Mutating a nanobody against putative xanthine dehydrogenase subunit A

The target is putative xanthine dehydrogenase subunit A: MRDILPEIEQWLAEGEEIALATVVRTAGSSPRPVGAKMAVTRSGRMAGSVSGGCVEGAVFEVALQVLESGRPQLVQYGISDEMAWDVGLSCGGVIDVFVEPLVRRG

The starting nanobody, numbered sequentially along its chain, is: EVQLVESGGGLVQPGGSLTLSCAASGFTFSGYWMAWYRQAPGKKRELVAGITKKGRSLYMDSVKGRFTISRDNAKNSVYLQMNSLRAEDTAVYYCAANPDLPTGKYYWGQGTLVTVSS

Here is the predicted structure of the unmutated complex.
Amino acid sequence: MRDILPEIEQWLAEGEEIALATVVRTAGSSPRPVGAKMAVTRSGRMAGSVSGGCVEGAVFEVALQVLESGRPQLVQYGISDEMAWDVGLSCGGVIDVFVEPLVRRG
Amino acid sequence: EVQLVESGGGLVQPGGSLTLSCAASGFTFSGYWMAWYRQAPGKKRELVAGITKKGRSLYMDSVKGRFTISRDNAKNSVYLQMNSLRAEDTAVYYCAANPDLPTGKYYWGQGTLVTVSS
């Protein structure tokens, strides 16, 4: 979080709609640890990473859905029917990513 | 066999421009999210820009406005136009392919070196 906080603060000041994706669980090999974050705006700005390249596109599409609906989503990437091995360099793993709108105060 | 072959790297002065290209083969290109990553010496690999199957672009904030990612599905290619280059953009740049659903494998190219120096 600390490594992306300056970008988030700037985007909030500019009135951007922000979604925050967090790695909440890993099993097997994972490019980023639990707690890794990626922030994206509806306009396509990004800070941070959840997988080092594996699923950021899929997470971005989920983030757009979350911003439209206002409802968080928990998504799993890996071996499941809706998830696959997504790093061709290493043995695959499973990550759970929680995607939520960044809530205004109140 | 899946191949991602980057080209276009080189030495450039600050403020200069380069266009990176990535030619893809061995998979259904139009079904993949394509991305550029970079790794500077002593640093972790970071996502620079990505482009979805439908053409939506995503950029790290420090490059937005300077870099443009694009894709040409007819040529199985993805591009990164890099303008207003800075010393901190010096890195090996990697092309990457990922399905935008969690089915399939993620692939990496071998990388192309971009050096921004006087």

Every complex described here is a computed model, and every binding outcome is a prediction drawn from those models rather than a measurement.

Should the nanobody with L58V and N98M be considered a gain-of-binding variant? No, it is predicted to lose binding. In the starting design, L58 in CDR2 lies against the target's V40, G44, M46 and F60, while N98 in CDR3 grazes target G53 and C54. The variant has no reliable pose. Valine may be too short to fill leucine's place, but either mutation could be responsible, and both are dropped.

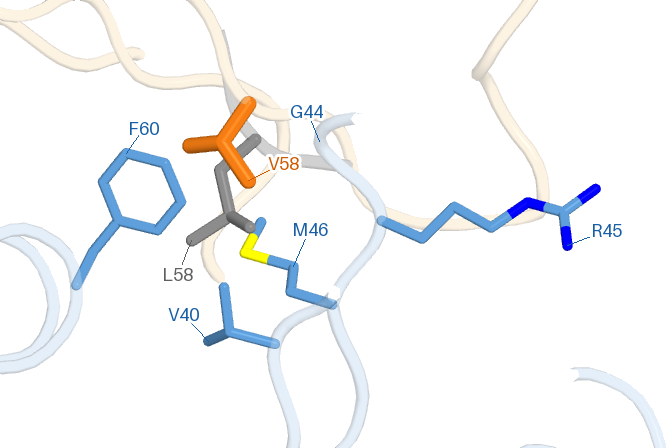
L58V beside target V40, G44, M46 and F60, with the old side chain gray, the new one orange and target residues blue. Only one of the repeated predictions is pictured each time, with dashes for its possible hydrogen bonds; the text goes by what most predictions agree on, which may be fewer bonds.

How would you rate G104P with Y106V for affinity: positive, negative or null? Positive, the prediction says. In CDR3, G104 has no steady contact, whereas proline brushes the target's C54, V55, G78, S80 and M83. V106 keeps tyrosine's contact with target C54 and adds M83. A stiffer, better-seated loop may explain the gain, which comes even though binder K44 now approaches the similarly charged target R32. Both mutations are carried forward.

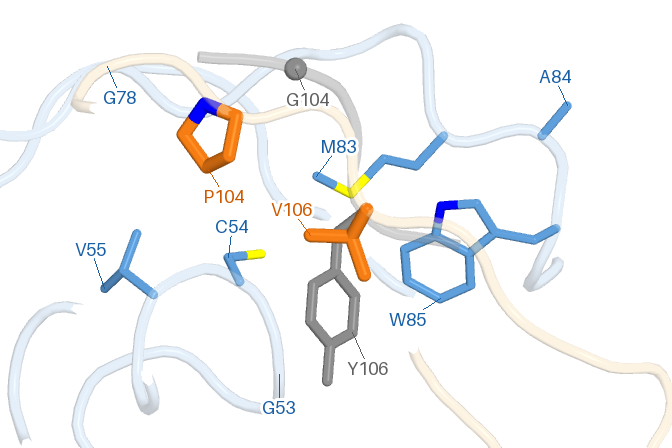
G104P and Y106V near target C54, V55, G78 and M83.

What do W33Y and T52E do to affinity for the target? They reduce it sharply in the model. W33 in CDR1 rests on target G57 and F60, and T52 in CDR2 on target F60 and E61. The variant cannot be placed with confidence. Plausibly, tyrosine covers less surface than tryptophan, or the new glutamate is repelled by target E61.

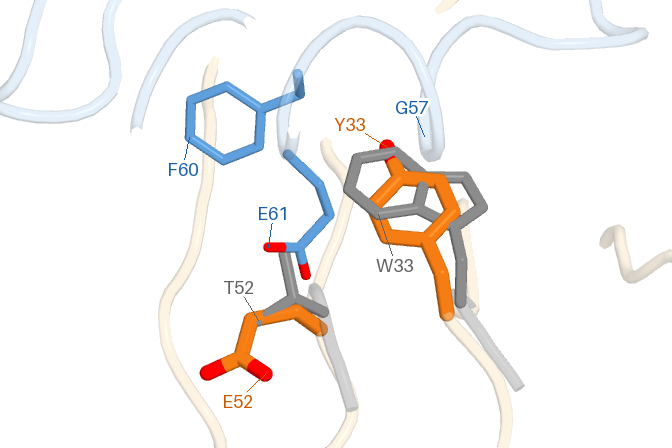
W33Y and T52E, overlaid on the earlier pose, with target G57, F60 and E61.

True or false: relative to the best design so far, L58I with P102L would favor binding? False; the pair is expected to disfavor it strongly. Binder L58 occupies the patch around target M46 and F60, and P102 in CDR3 shares a backbone hydrogen bond with target G78. No dependable pose emerges afterward. Isoleucine's branching may fit the patch poorly, or losing proline may loosen the loop.

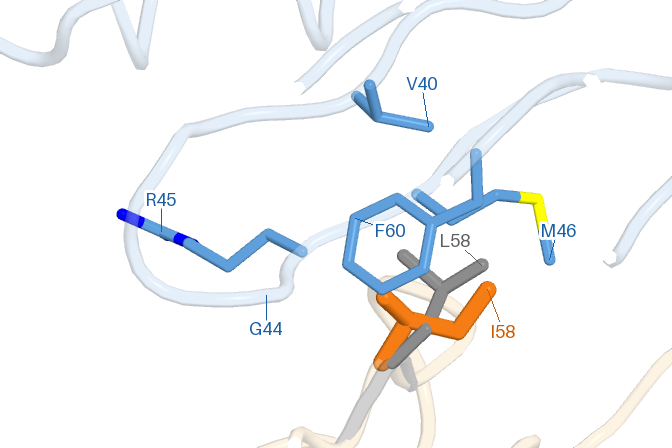
L58I, overlaid on the earlier pose, with target V40, G44, M46 and F60.

Is T52L with K105Y harmful or helpful? Helpful, according to the model. L52 meets the same target residues as threonine, F60 and E61, but offers more nonpolar surface, which may suit the phenyl ring. In CDR3, position 105 trades a faint contact with target E82 for faint ones with C54 and L89. Binder P104 also settles against target Y77, while binder V106 loses its packing. Neither mutation can take sole credit, and both are kept.

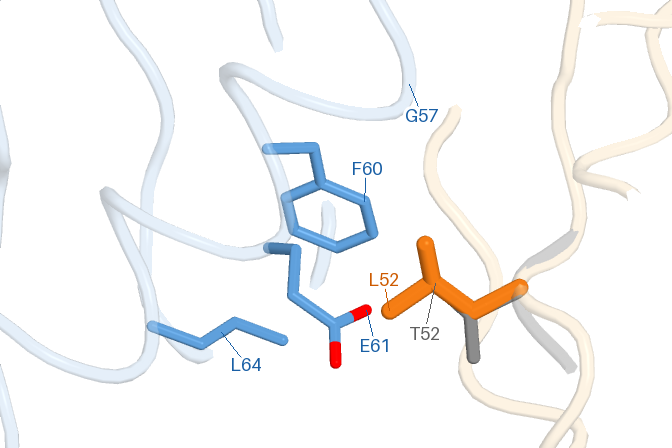
T52L near target G57, F60, E61 and L64.

Do Y59P and Y105F make a gain-of-binding variant? No, the predicted loss is large. The backbone of Y59 in CDR2 hydrogen-bonds to the backbone of target G44 and M46. Proline has no amide hydrogen and restricts the chain, so it could disrupt that pairing. Y105F removes a hydroxyl from a ring that only skims target C54 and L89. Without a trustworthy pose, the cause remains uncertain.

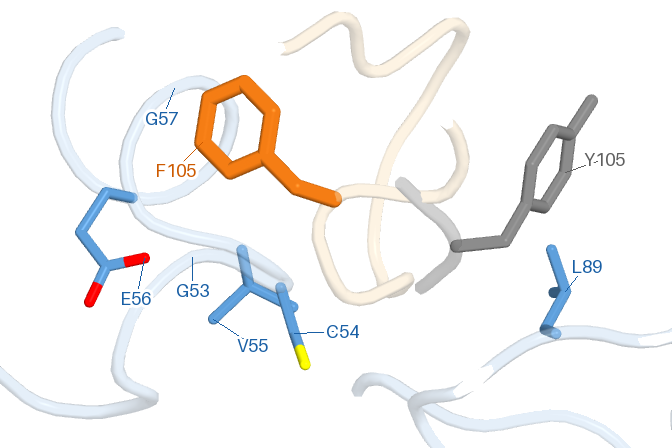
Y105F, overlaid on the earlier pose, with target C54, V55 and L89.

Would you rate W33N with N98Q as positive, negative or null for affinity? Strongly negative, as computed. In the best design so far, W33 covers target G57 and F60, and binder N98 hydrogen-bonds to the backbone of target G53 and C54. The variant's position is unresolved, but a small polar residue is probably a poor substitute for tryptophan, and the longer glutamine may overshoot those backbone partners.

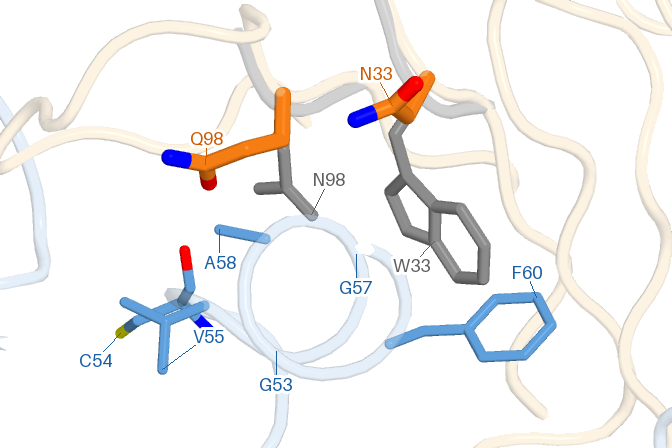
W33N and N98Q, overlaid on the earlier pose, with target G53, C54, G57 and F60.

What happens to affinity with R56H and P104G? It is predicted to fall steeply. R56 in CDR2 hydrogen-bonds to the backbone of target R42 and leans on L64, while binder P104 sits against target V55, Y77 and G78. The model offers no convincing arrangement for the variant. Histidine may lack arginine's reach, and glycine gives up proline's ring and rigidity.

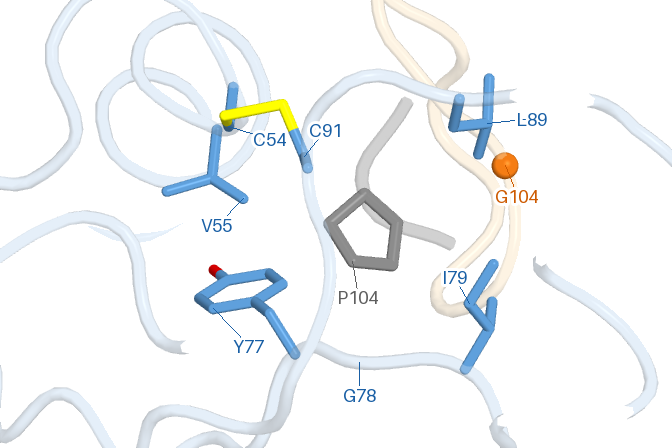
P104G, overlaid on the earlier pose, with target V55, Y77 and G78.

Is it true or false that W33L with S57Y would favor binding? False; modelled binding is much weaker, and no pose is reliable. Leucine takes away the broad ring that lies on target G57 and F60. S57 in CDR2 only grazes target G44 and F60, and a bulky tyrosine might be hard to accommodate there.

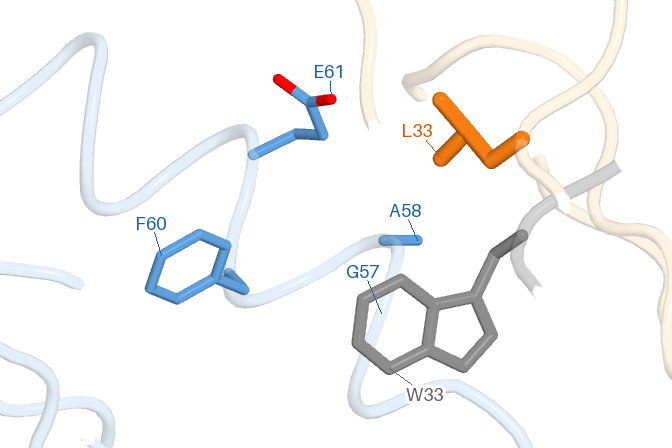
W33L near target G57, A58, F60 and E61.

Do L52I and Y59S harm or help? They do considerable harm to predicted binding. Binder L52 touches both F60 and E61 of the target, whereas isoleucine retains only E61. Binder S59 preserves the backbone hydrogen bonds to target G44 and M46. The lost F60 contact is a plausible cause, though removing the tyrosine ring could also matter.

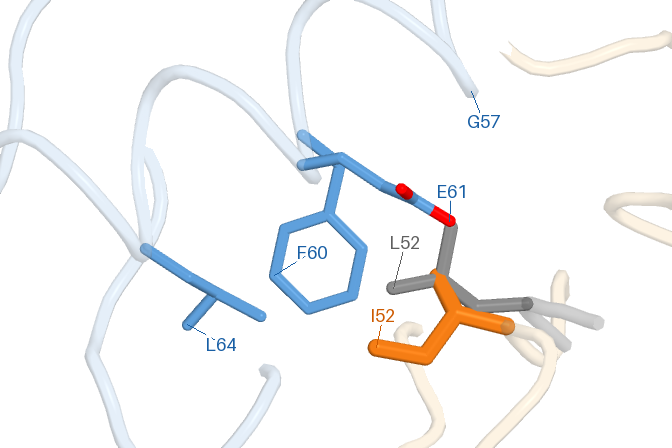
L52I near target G57, F60, E61 and L64.

Should L58Q with Y59R count as a gain in binding? No, it is computed to lose a great deal, and its contacts cannot be assigned confidently. Glutamine brings a polar amide to where leucine meets the target's nonpolar V40, M46 and F60, a likely mismatch. Arginine could in principle keep Y59's backbone bonds to target G44 and M46, so its role is less clear.

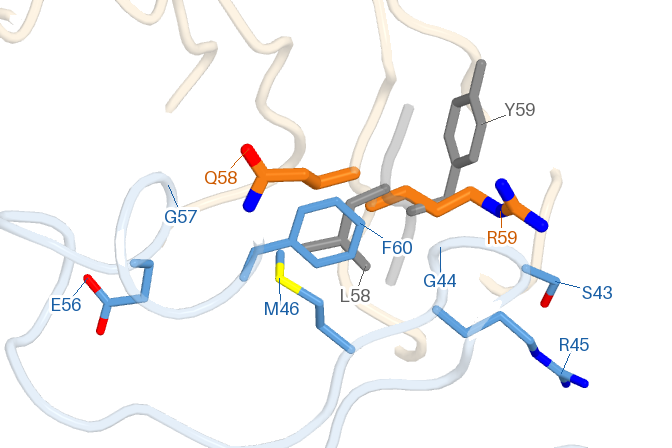
L58Q and Y59R near target G44, R45, M46 and F60.

Is Y32S with S57T positive, negative or null for affinity? Strongly positive, by prediction. Position 32 in CDR1 has no steady target contact before or after, and T57 brushes target G44 and F60 just as serine does, so these contacts do not explain the result. Elsewhere, binder Y37 gains packing against target E56, binder L101 meets target G57, and the backbone of binder R45 hydrogen-bonds to target R32. The pair may act indirectly by adjusting how the nanobody sits. Both mutations join the best design so far.

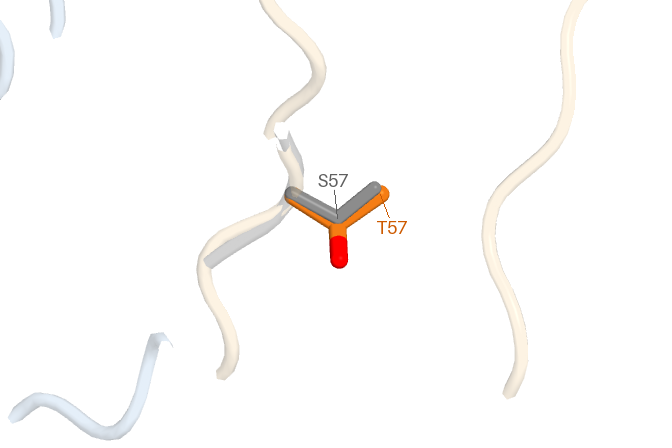
S57T, with no target residue close enough to be drawn.

What do L58W and Y105L do to affinity? They are expected to reduce it greatly. Binder Y105 now rests on target I79 and V87, and binder L58 still fills the patch around target M46 and F60. The variant yields no credible pose. Tryptophan may be too large for that patch, and leucine may not reproduce tyrosine's flat contact.

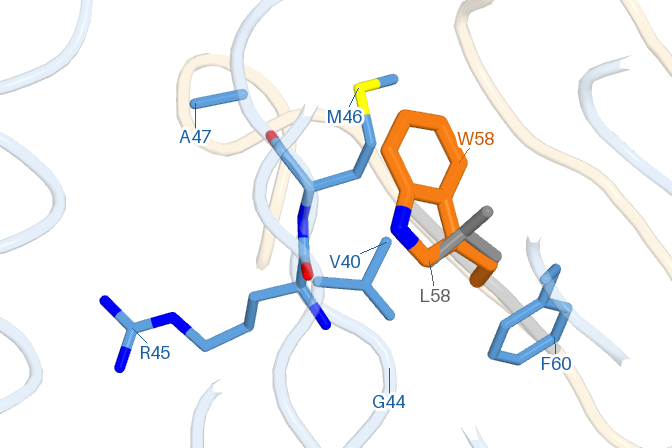
L58W, overlaid on the earlier pose, with target V40, G44, M46 and F60.

True or false: Y105K and V106Y, which restore two starting residues, would favor binding? False; they heavily disfavor it in the model. K105 loses the packing on target I79 and V87 and finds no steady replacement, while Y106 touches target C54 as valine does. Binder Y37 and L52 lose their packing on target E56 and E61, respectively, and the hydrogen bond to target R32 disappears. Lysine seems ill suited to this nonpolar spot, though either mutation could drive the wider losses.

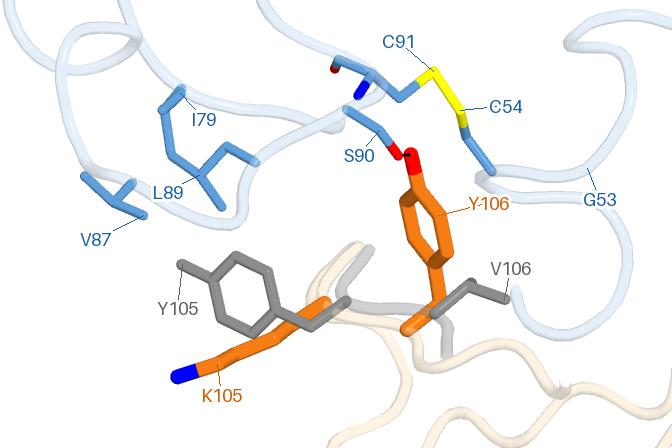
Y105K and V106Y near target C54, I79, V87 and L89.

Is P102F with Y107W harmful or helpful? Harmful, the model suggests. In CDR3, W107 keeps tyrosine's contact with target V87 and adds G88. Binder P102 lightly touches target A58 and Y77, but phenylalanine makes no steady contact. Proline may matter more for shaping the loop than for touching the target.

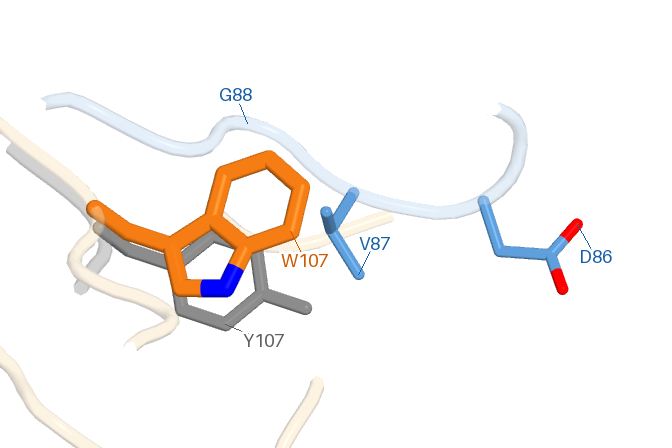
Y107W near target D86, V87 and G88.

What do R56H and P104G do to affinity now that S32 and T57 are present? Again they reduce predicted affinity sharply. Binder H56 still lies against target F60 and L64 but loses the hydrogen bond to R42. Where P104 packs against target G78 and I79, glycine makes only glancing contacts. Binder Y37's packing on target E56 and the bond to target R32 also vanish. Both mutated sites give something up, so both may contribute.

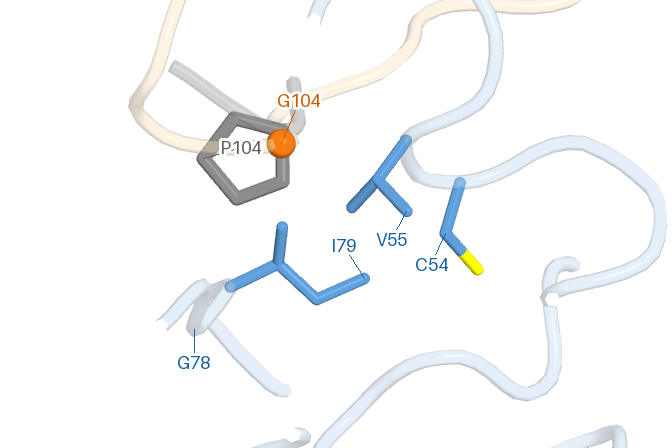
P104G near target C54, V55, G78 and I79.

The best design overall carries Y32S, T52L, S57T, G104P, K105Y and Y106V. It has a confidently modelled interface and is predicted to bind far better than the start.

Its sequence is: EVQLVESGGGLVQPGGSLTLSCAASGFTFSGSWMAWYRQAPGKKRELVAGILKKGRTLYMDSVKGRFTISRDNAKNSVYLQMNSLRAEDTAVYYCAANPDLPTPYVYWGQGTLVTVSS

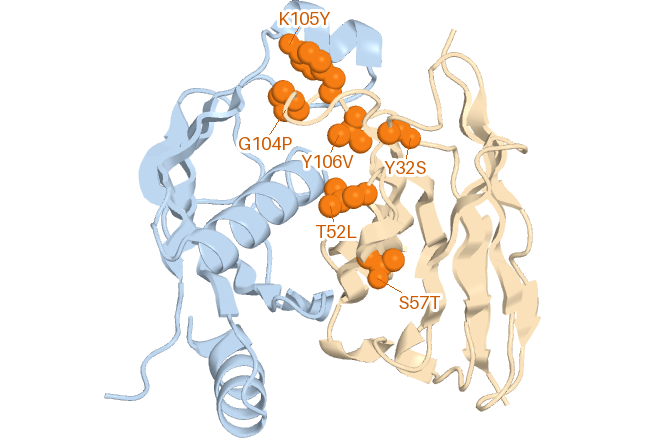
The whole final complex, with the target pale blue, the binder pale orange and side chains that differ from the start as orange spheres.

The predictions favor a binder that surrounds the target's F60 with well-fitted nonpolar groups: tryptophan at 33 and leucines at 52 and 58. Polar contacts border that patch. Binder R56 reaches the backbone of target R42, binder Y59 pairs through its backbone with target G44 and M46, and binder K64 bonds to the backbone of target S43. Binder D61 forms a salt bridge with target R45 and hydrogen bonds with W11 and M46. The binder's framework also contributes through Y37, R45, L47 and W108, which, like D61 and K64, go untested.

In CDR3, the predictions favor prolines at 102 and 104, tyrosine at 105 against target I79 and V87, and valine at 106 beside target C54. They also favor serine at 32 together with threonine at 57, despite little direct contact. They disfavor variants that replace W33, change the size, branching or polarity of L58, put glutamate or isoleucine at 52, shorten R56, replace Y59 or remove either CDR3 proline. Because every step changes two residues, each single-position preference remains an inference.